Antibody substitutions against a tetratricopeptide repeat protein

The target is a tetratricopeptide repeat protein from Priestia megaterium: MYFVSANAEFYLENYKEAKQQLNQAVKYDSTFHEAYYNLALVNMKLNDIPAATQNIDKAIALEPQNEKYEKLKQEIGN

Starting Fv (chains numbered sequentially; H: marks heavy, L: light, and target residues are unprefixed): VH: EVQLVESGGGLIQPGGSLRLSCAASGLTIRYYLMSWVRQAPGKGLEWVSVISSNGHTKYADSVKGRFTISRDNSKNTLYLQMNSLRAEDTAVYYCARLLREYSSWGQGTLVTVSS VL: DIQMTQSPSSLSASVGDRVTITCQASQDIWFILNWYQQKPGKAPKLLIYDADDLHTGVPSRFSGSGSGTDFTFTISSLQPEDIATYYCQQFYSANWTFGQGTRLEIK

A model of the two together, with the target as the first chain:
């Protein structure tokens, strides 16, 4: 529930609300690699690059063969 | 299987009002971003409006103040209230679940605004 | 609003040809761009999301590339059923604007 709602808020540019809901999602399930990926996107929009890097690195650690996660990490690093 | 069925289109005079409906099955609309997209005859696609699971809305500048997106979760139905209609609002109106990797569209309903 | 400019506005090609369509955003949209196919009288169908990710069930002859402001959509070997109009759409910022479309015909 938090994950779906946070995704909707991200696309409506409600980034602080999206971040709060995604933090609840990973608090409930710390292996939720898709929620970490979306946290990285949110933190990029908030211009918090260190947090975005931590988030995408966590997503990669949880699912290391996911090319989507590496694509976002490269975008963060440019 | 997701099905979105629009209704409520028709012929209306400029300045008039019309309400479009989109009945959904195979998905529960309260969980998703739901959009209206329109296409004038022979022209391209134009995003019109979106409503979020939390009820937050956004509108294209061309319709802001005249159109209202809403939903009835008990009927699993999306609405577009269109007021102060203009000739340039003539289009096929699609109900859609649009998200990055999701794309579900209805068949569209035609709205013609003509005097 | 972010403007999306497609090129060309129309093209004609032969079966088997490689077809390339471009989409340019008026500002950096990272990779948050989709490509759609619309056949006459039908609703659009998603082909590619996030610039280069092929949607489920879409033939592998379709591909996309690009990031930032410049994006490319490619059909590696044109088939008769690919007659359609193709649109890009950005999801980077609300007012999720479409490109003006590219009409593809077969010679």
């Amino acid at each position: 529930m938090y994950f779906v709602s946070a995704n909707a808020e991200f696309y409506l540019e409600n980034y602080k609300e999206a971040k709060q809901q995604l933090n609840q999602a990973v608090k409930y399930d710390s292996t939720f690699h898709e929620a970490y990926y979306n946290l990285a996107l949110v933190n990029m929009k908030l211009n918090d690059i260190p947090a975005a890097t931590q988030n995408i690195d966590k997503a990669i650690a949880l699912e290391p063969q996911n090319e989507k996660y590496e694509k976002l990490k490269q975008e963060i690093g440019n | 299987e997701v099905q979105l069925v629009e209704s409520g289109g028709g012929l209306i005079q400029p300045g008039g009002s019309l309400r479009l409906s989109c009945a959904a099955s195979g998905l529960t609309i309260r969980y998703y971003l739901m959009s209206w997209v329109r296409q004038a005859p022979g022209k391209g696609l134009e995003w019109v409006s979106v409503i979020s699971s939390n009820g937050h809305t956004k509108y294209a500048d061309s319709v802001k103040g005249r159109f209202t997106i809403s939903r009835d979760n008990s009927k699993n139905t999306l609405y577009l209230q269109m007021n102060s209609l203009r000739a340039e609002d003539t289009a096929v109106y699609y109900c859609a679940r649009l998200l990055r990797e999701y794309s579900s569209w209805g068949q569209g309903t035609l709205v013609t605004v003509s005097s | 609003d972010i403007q999306m400019t497609q090129s060309p506005s129309s093209l004609s090609a032969s079966v088997g040809d490689r077809v390339t369509i471009t989409c340019q955003a008026s500002q950096d949209i990272w990779f948050i761009l989709n490509w759609y196919q619309q056949k006459p009288g039908k609703a659009p169908k998603l082909l590619i999301y996030d610039a280069d990710d092929l949607h489920t069930g879409v033939p592998s002859r379709f591909s996309g590339s690009g990031s930032g402001t410049d994006f490319t959509f490619t059909i590696s070997s044109l088939q008769p059923e690919d007659i359609a109009t193709y649109y890009c759409q950005q999801f980077y910022s609300a007012n999720w604007t479409f490109g003006q479309g590219t009409r593809l015909e077969i010679k």

All structures and binding effects here are computed predictions, not measurements.

1. In the starting template, H:S52 rests on L12, L:F31 on K71, L72 and E75, and L:Y92 on K45, while L:S93 hydrogen-bonds to E13. How does H:S52L/L:F31N/L:Y92D/L:S93R fare? Result: It is predicted to bind worse, with no reliable placement on the target, so the cause is unclear.

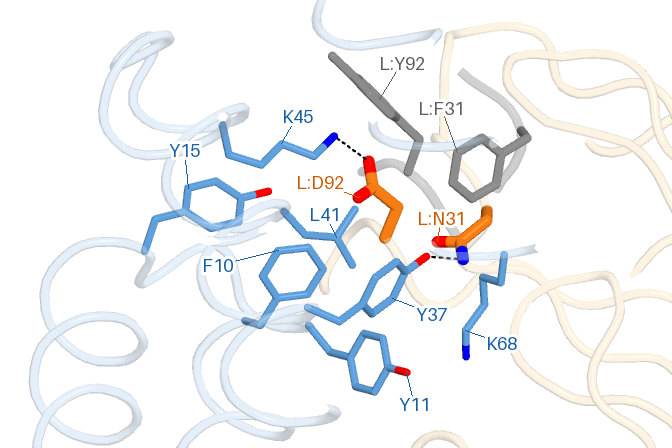
L:F31N and L:Y92D near Y37, L41 and K45, with old side chains gray, new ones orange and target residues blue. Only one of the repeated predictions is pictured each time, with dashes for its possible hydrogen bonds; only those that persist from model to model count as bonds in the text.

2. L:W30 (CDR-L1) lies against M44, K45 and E75, and L:W96 (CDR-L3) against Y11. What does L:W30Y/L:W96I do? Result: It is expected to hurt. The binding mode becomes uncertain, perhaps because smaller side chains cover less surface than the tryptophans.

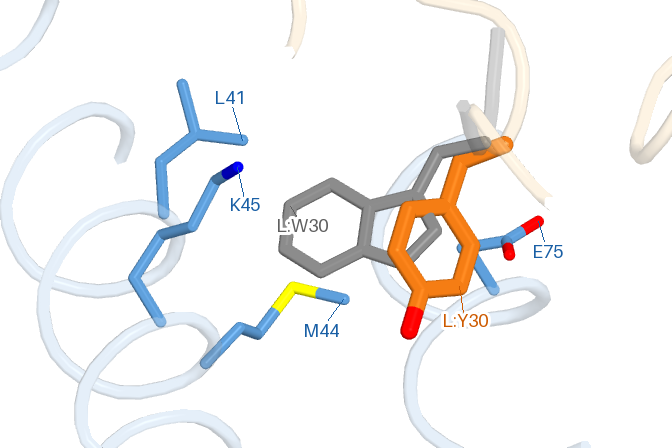
L:W30Y, overlaid on the template's pose, near M44, K45 and E75.

3. In CDR-L3, L:Y92 meets K45 through packing and a backbone hydrogen bond, and L:W96 touches Y11. What about L:Y92F/L:W96Y? Result: Predicted binding is about the same, and the template stays. L:F92 keeps the K45 contacts, suggesting the hydroxyl is dispensable. L:Y96 still packs against Y11 and hydrogen-bonds to its backbone.

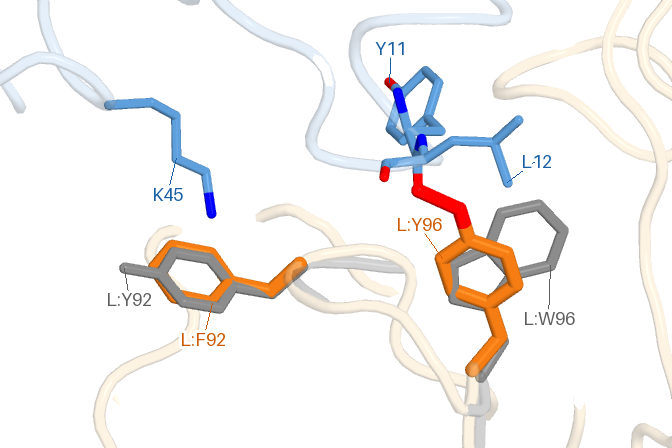
L:W96Y and L:Y92F with Y11, L12 and K45.

4. H:H56 hydrogen-bonds to E9 and N14, H:K58 touches L12, and H:R100 lies on Y11, near the like-charged K68. Does H:H56E/H:K58N/H:R100W help? Result: The mutant comes out behind in the prediction, without a dependable pose. Glutamate placed beside E9 may be repelled.

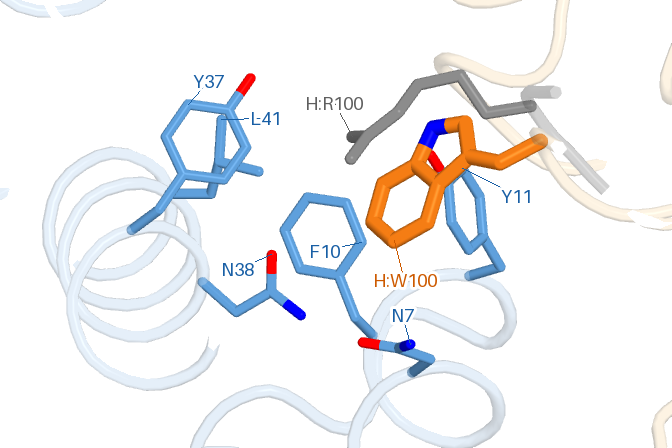
H:R100W near F10, Y11 and Y37.

5. H:S53 (CDR-H2) only grazes S5 and A8, and L:I32 (CDR-L1) has no stable contact. How does H:S53P/L:I32F compare? Result: It is a far better predicted binder and becomes the template. Proline settles on A8, and phenylalanine reaches F10 and L41. Both plausibly bury hydrophobic surface that was underused.

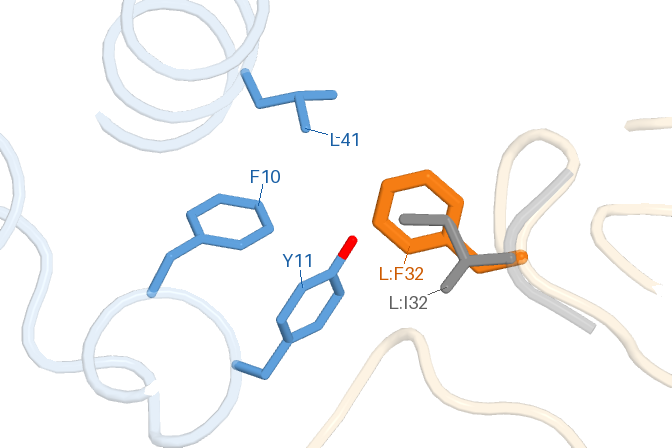
L:I32F with F10, Y11 and L41.

6. H:L33 covers A8 and L12, L:F32 covers F10 and L41, L:D52 pairs with K71, and the L:A94 backbone bonds to E13. What follows from H:L33I/L:F32R/L:D52S/L:A94F? Result: It is expected to reduce affinity greatly. No convincing pose emerges; putting charge on a hydrophobic patch and removing a salt bridge could both contribute.

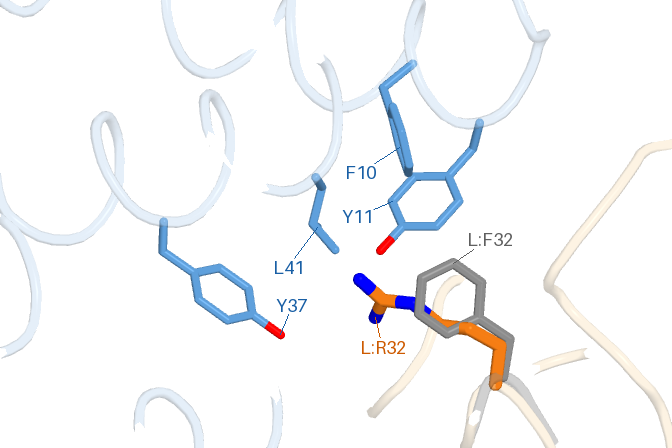
L:F32R, overlaid on the template's pose, near F10 and L41.

7. In CDR-H2, H:N54 hydrogen-bonds to S5, E9 and E17, and H:K58 touches L12; H:L99 (CDR-H3) packs against Y11. Is H:N54L/H:K58R/H:L99E an improvement? Result: It is predicted to bind worse. H:L54 trades hydrogen bonds for packing on E9, and H:R58 bonds to the L12 backbone. H:E99 and H:R100 both leave Y11, suggesting that an acid suits this aromatic surface poorly.

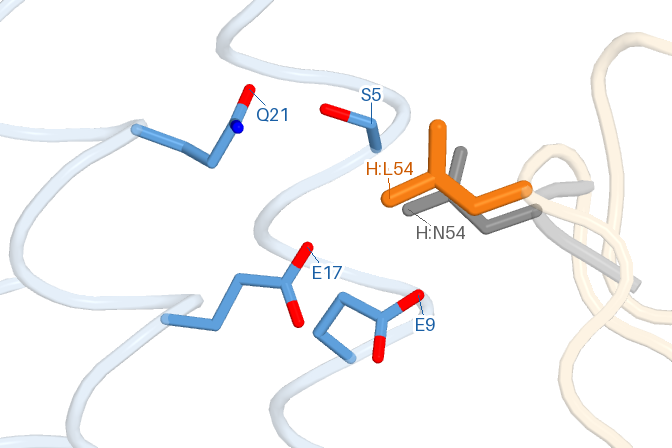
H:N54L with S5, E9 and E17.

8. H:V50 brushes L12, H:S52 touches L12 and hydrogen-bonds to E9, L:D53 pairs with K71, and L:Y92 holds K45. How does H:V50A/H:S52Y/L:D53E/L:Y92R do? Result: It falls far behind in the prediction and lacks a reliable pose. Tyrosine may crowd the serine's site, and arginine may repel K45.

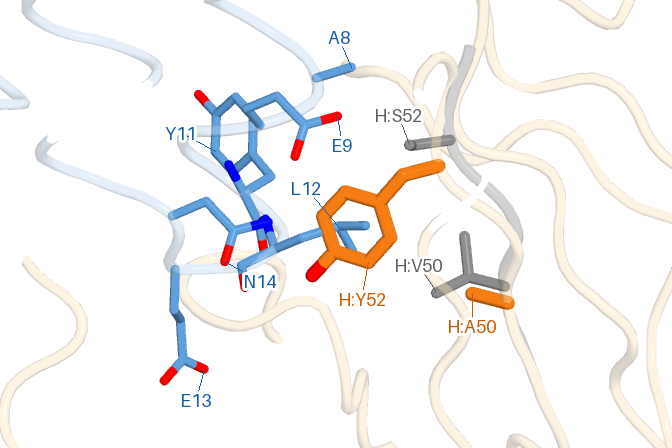
H:S52Y and H:V50A, overlaid on the template's pose, near E9 and L12.

9. H:L33 (CDR-H1) sits on A8 and L12, L:F31 on K71, L72 and E75, and L:S93 bonds to E13. What does H:L33F/L:F31V/L:S93G do? Result: This is a much poorer predicted binder. Its placement is uncertain, so contacts cannot explain the loss.

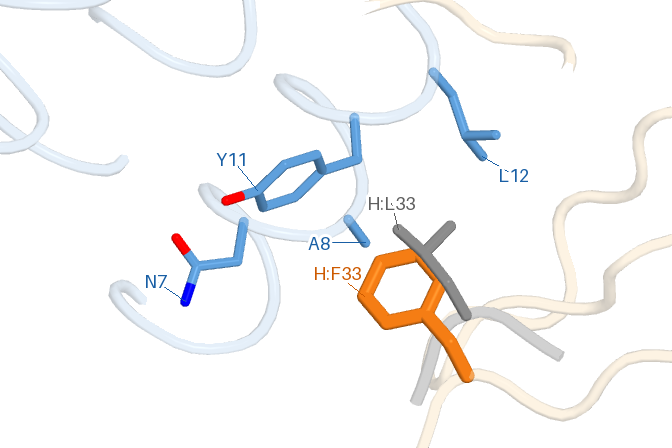
H:L33F near A8, Y11 and L12.

10. H:P53 rests on A8, H:N54 bonds to S5, E9 and E17, and both H:R100 and L:F91 touch Y11. What about H:P53S/H:N54L/H:R100G/L:F91Y? Result: It is expected to hurt. H:L54 packs against S5 and E9, but H:S53 only skims A8, L:Y91 hardly reaches Y11, and H:G100 makes no lasting contact. Thinner packing overall is a possible cause.

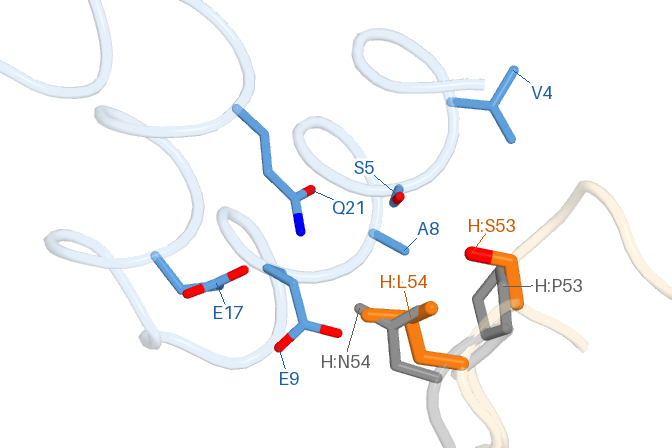
H:N54L and H:P53S with S5, A8 and E9.

11. H:N54 bonds to S5, E9 and E17, H:K58 touches L12, H:L99 touches Y11, and L:F32 covers F10 and L41. How does H:N54L/H:K58R/H:L99D/L:F32L fare? Result: It comes out behind in the prediction. H:L54 and H:R58 engage E9 and L12, and H:E101 gains a salt bridge to K68. However, H:D99 and L:L32 lose hold, probably leaving hydrophobic surface uncovered.

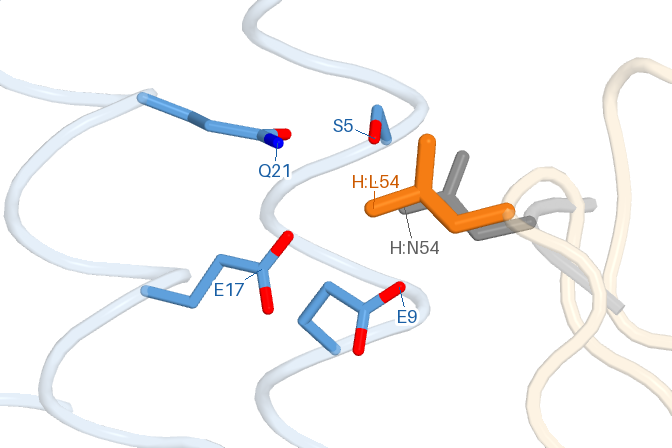
H:N54L beside S5, E9 and E17.

12. H:S52 and H:N54 both hydrogen-bond to E9, while in CDR-L2, L:D50 and L:D52 hold K71 by a backbone hydrogen bond and a salt bridge. Does H:S52N/H:N54S/L:D50E/L:D52S help? Result: It is predicted to bind much worse, with no trustworthy pose. Disturbing both polar sites together may be too costly.

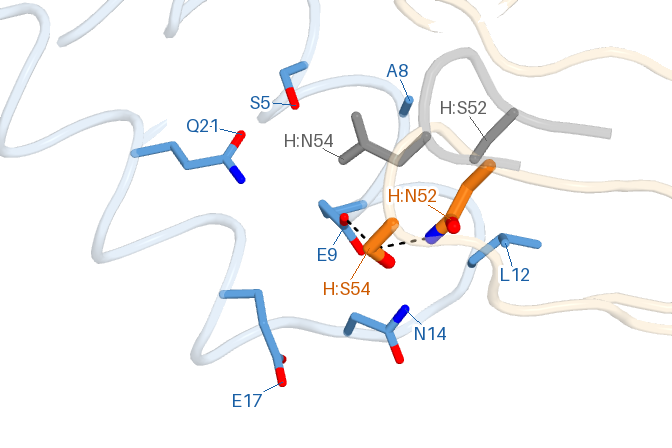
H:S52N and H:N54S, overlaid on the template's pose, near E9, L12 and E17.

13. H:Y31 (CDR-H1) grazes V4, H:R100 (CDR-H3) touches Y11 close to K68, and L:F91 (CDR-L3) also touches Y11. What does H:Y31D/H:R100P/L:F91T do? Result: It is expected to enhance affinity and becomes the template. H:D31 still grazes V4, L:T91 keeps Y11, and H:P100 makes no stable contact. H:Y32 and H:Y102 gain V4 and H:L99 gains N7, though some light-chain contacts with K71 and L41 lapse. Charge relief alone seems insufficient, since mutants 4 and 10 also remove the arginine; proline may additionally shape the loop.

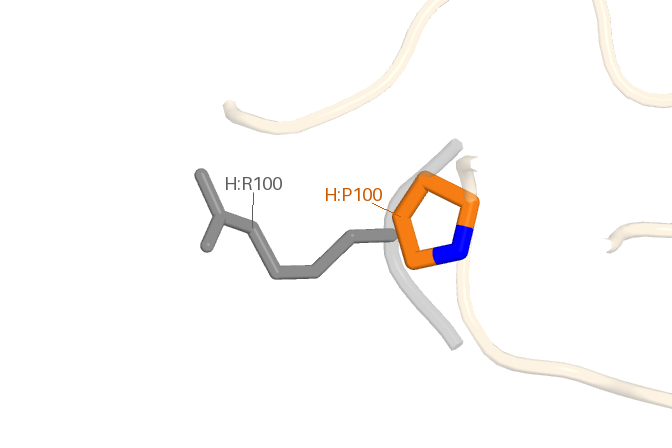
H:R100P, with the old binder overlaid on the new pose and no target residue close enough to draw.

14. H:V50 touches L12, H:Y102 touches V4, framework residue L:Y49 brushes K68, and L:S93 bonds to E13. How does H:V50L/H:Y102N/L:Y49T/L:S93Q compare? Result: Predicted binding is far worse. H:L50 keeps L12, but H:N102 and L:T49 lose contact and L:Q93 only skims E13. L:T91 leaves Y11 and L:W96 leaves L12, losses that apparently outweigh contacts regained at K71, L41 and K45.

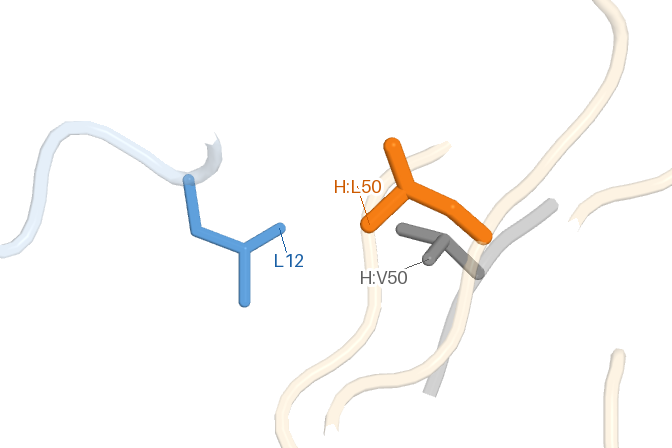
H:V50L with L12.

15. H:N54 bonds to E9 and E17, H:K58 engages L12 and E13, L:F31 covers L41 and L72, and L:Y92 lies on K45. What about H:N54L/H:K58R/L:F31I/L:Y92D? Result: It comes out ahead in the prediction and becomes the template. H:L54 packs against E9 and E17, H:R58 keeps L12 but not the E13 salt bridge, and L:D92 forms a salt bridge with K45. L:I31 makes only glancing contact, while L:W30 shifts onto L41, L72 and E75. The new charge pair may help, but H:N54L, H:K58R and L:Y92D all occur in poorer mutants too, so context seems to matter.

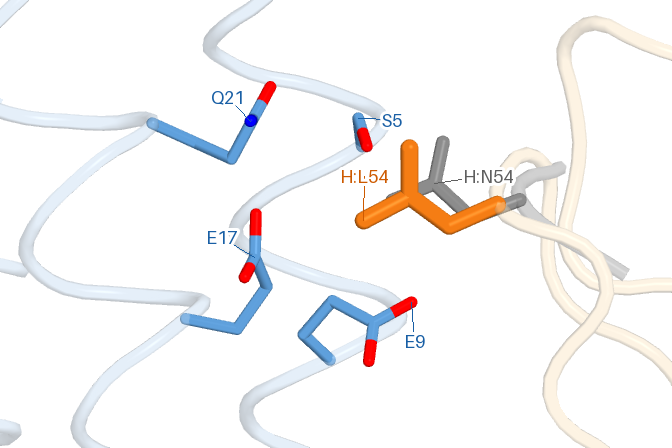
H:N54L near E9, E17 and Q21.

16. H:R58 bonds to the L12 backbone, L:D50 pairs with K68, L:T91 touches Y11, and the L:A94 backbone bonds to E13. Is H:R58Y/L:D50N/L:T91L/L:A94G an improvement? Result: It is expected to hurt considerably. H:Y58, L:L91 and L:G94 stay in contact, but the K68 salt bridge goes, as do hydrogen bonds to the L12 and Y11 backbones. Packing alone apparently cannot replace them.

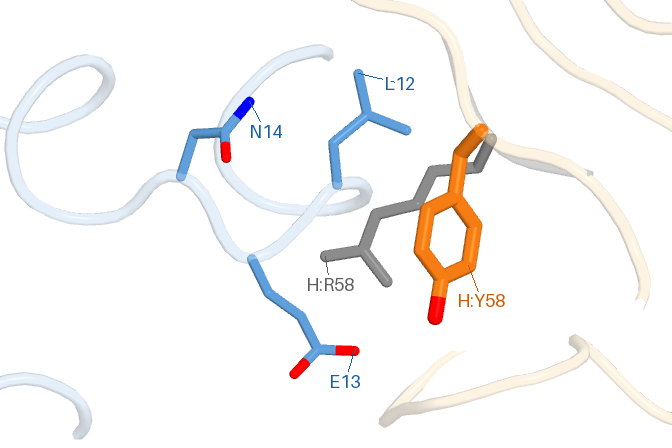
H:R58Y with L12, E13 and N14.

17. H:S52 hydrogen-bonds to E9, H:L54 packs against E9 and E17, L:D53 pairs with K68, and the L:A94 backbone bonds to E13. How does H:S52A/H:L54M/L:D53E/L:A94G fare? Result: It is a far poorer predicted binder. H:M54 and L:G94 preserve their contacts, but alanine cannot bond to E9, and L:E53 touches K68 without a salt bridge. These losses, with H:L33 and H:V50 leaving L12, probably explain the drop.

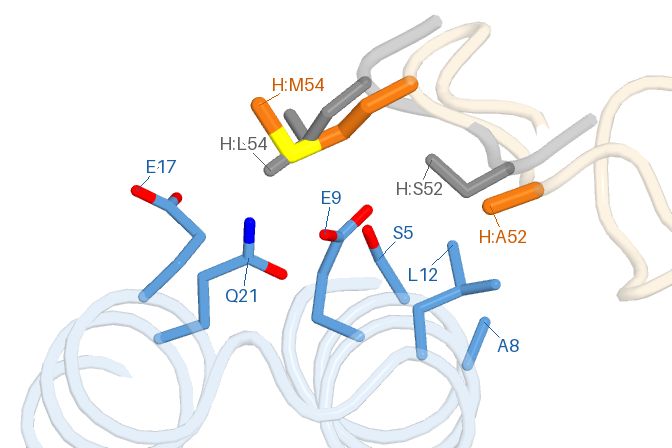
H:L54M and H:S52A with E9, L12 and E17.

The best design is mutant 15, which also carries the substitutions of mutants 5 and 13 and is predicted to bind far better than the start: VH: EVQLVESGGGLIQPGGSLRLSCAASGLTIRDYLMSWVRQAPGKGLEWVSVISPLGHTRYADSVKGRFTISRDNSKNTLYLQMNSLRAEDTAVYYCARLLPEYSSWGQGTLVTVSS VL: DIQMTQSPSSLSASVGDRVTITCQASQDIWIFLNWYQQKPGKAPKLLIYDADDLHTGVPSRFSGSGSGTDFTFTISSLQPEDIATYYCQQTDSANWTFGQGTRLEIK

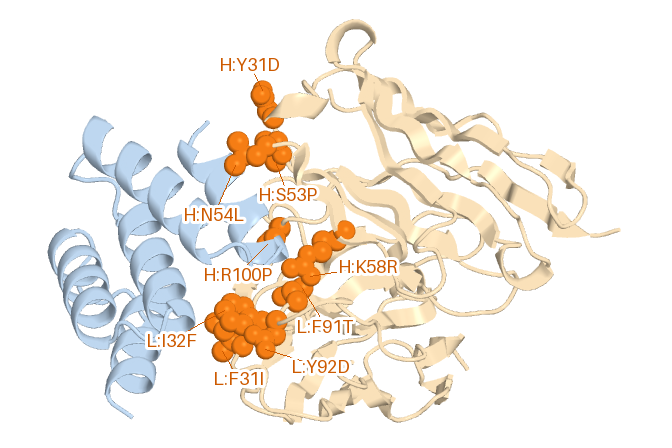
The final complex, with the target pale blue, the binder pale orange and side chains that differ from the start as orange spheres.

The predictions favor hydrophobic cover for the target's helical surface: H:L33, H:V50, H:P53, H:L99 and L:W96 over A8, Y11 and L12, aromatic L:F32 on F10 and L41, L:W30 on L41 and L72, and H:Y32 and H:Y102 on V4. Around it, they favor hydrogen bonds from H:S52 and H:H56 to E9, H:R58 to the L12 backbone and the L:A94 backbone to E13. Short acidic side chains suit the lysines, with L:D92 at K45, L:D50 and L:D53 at K68, and L:D52 at K71.

They disfavor acids in place of H:L99, smaller or charged replacements for L:F32, replacing H:S52 or L:S93, and lengthening or neutralizing the CDR-L2 aspartates. Because every mutant combines substitutions, each single-position preference remains an inference.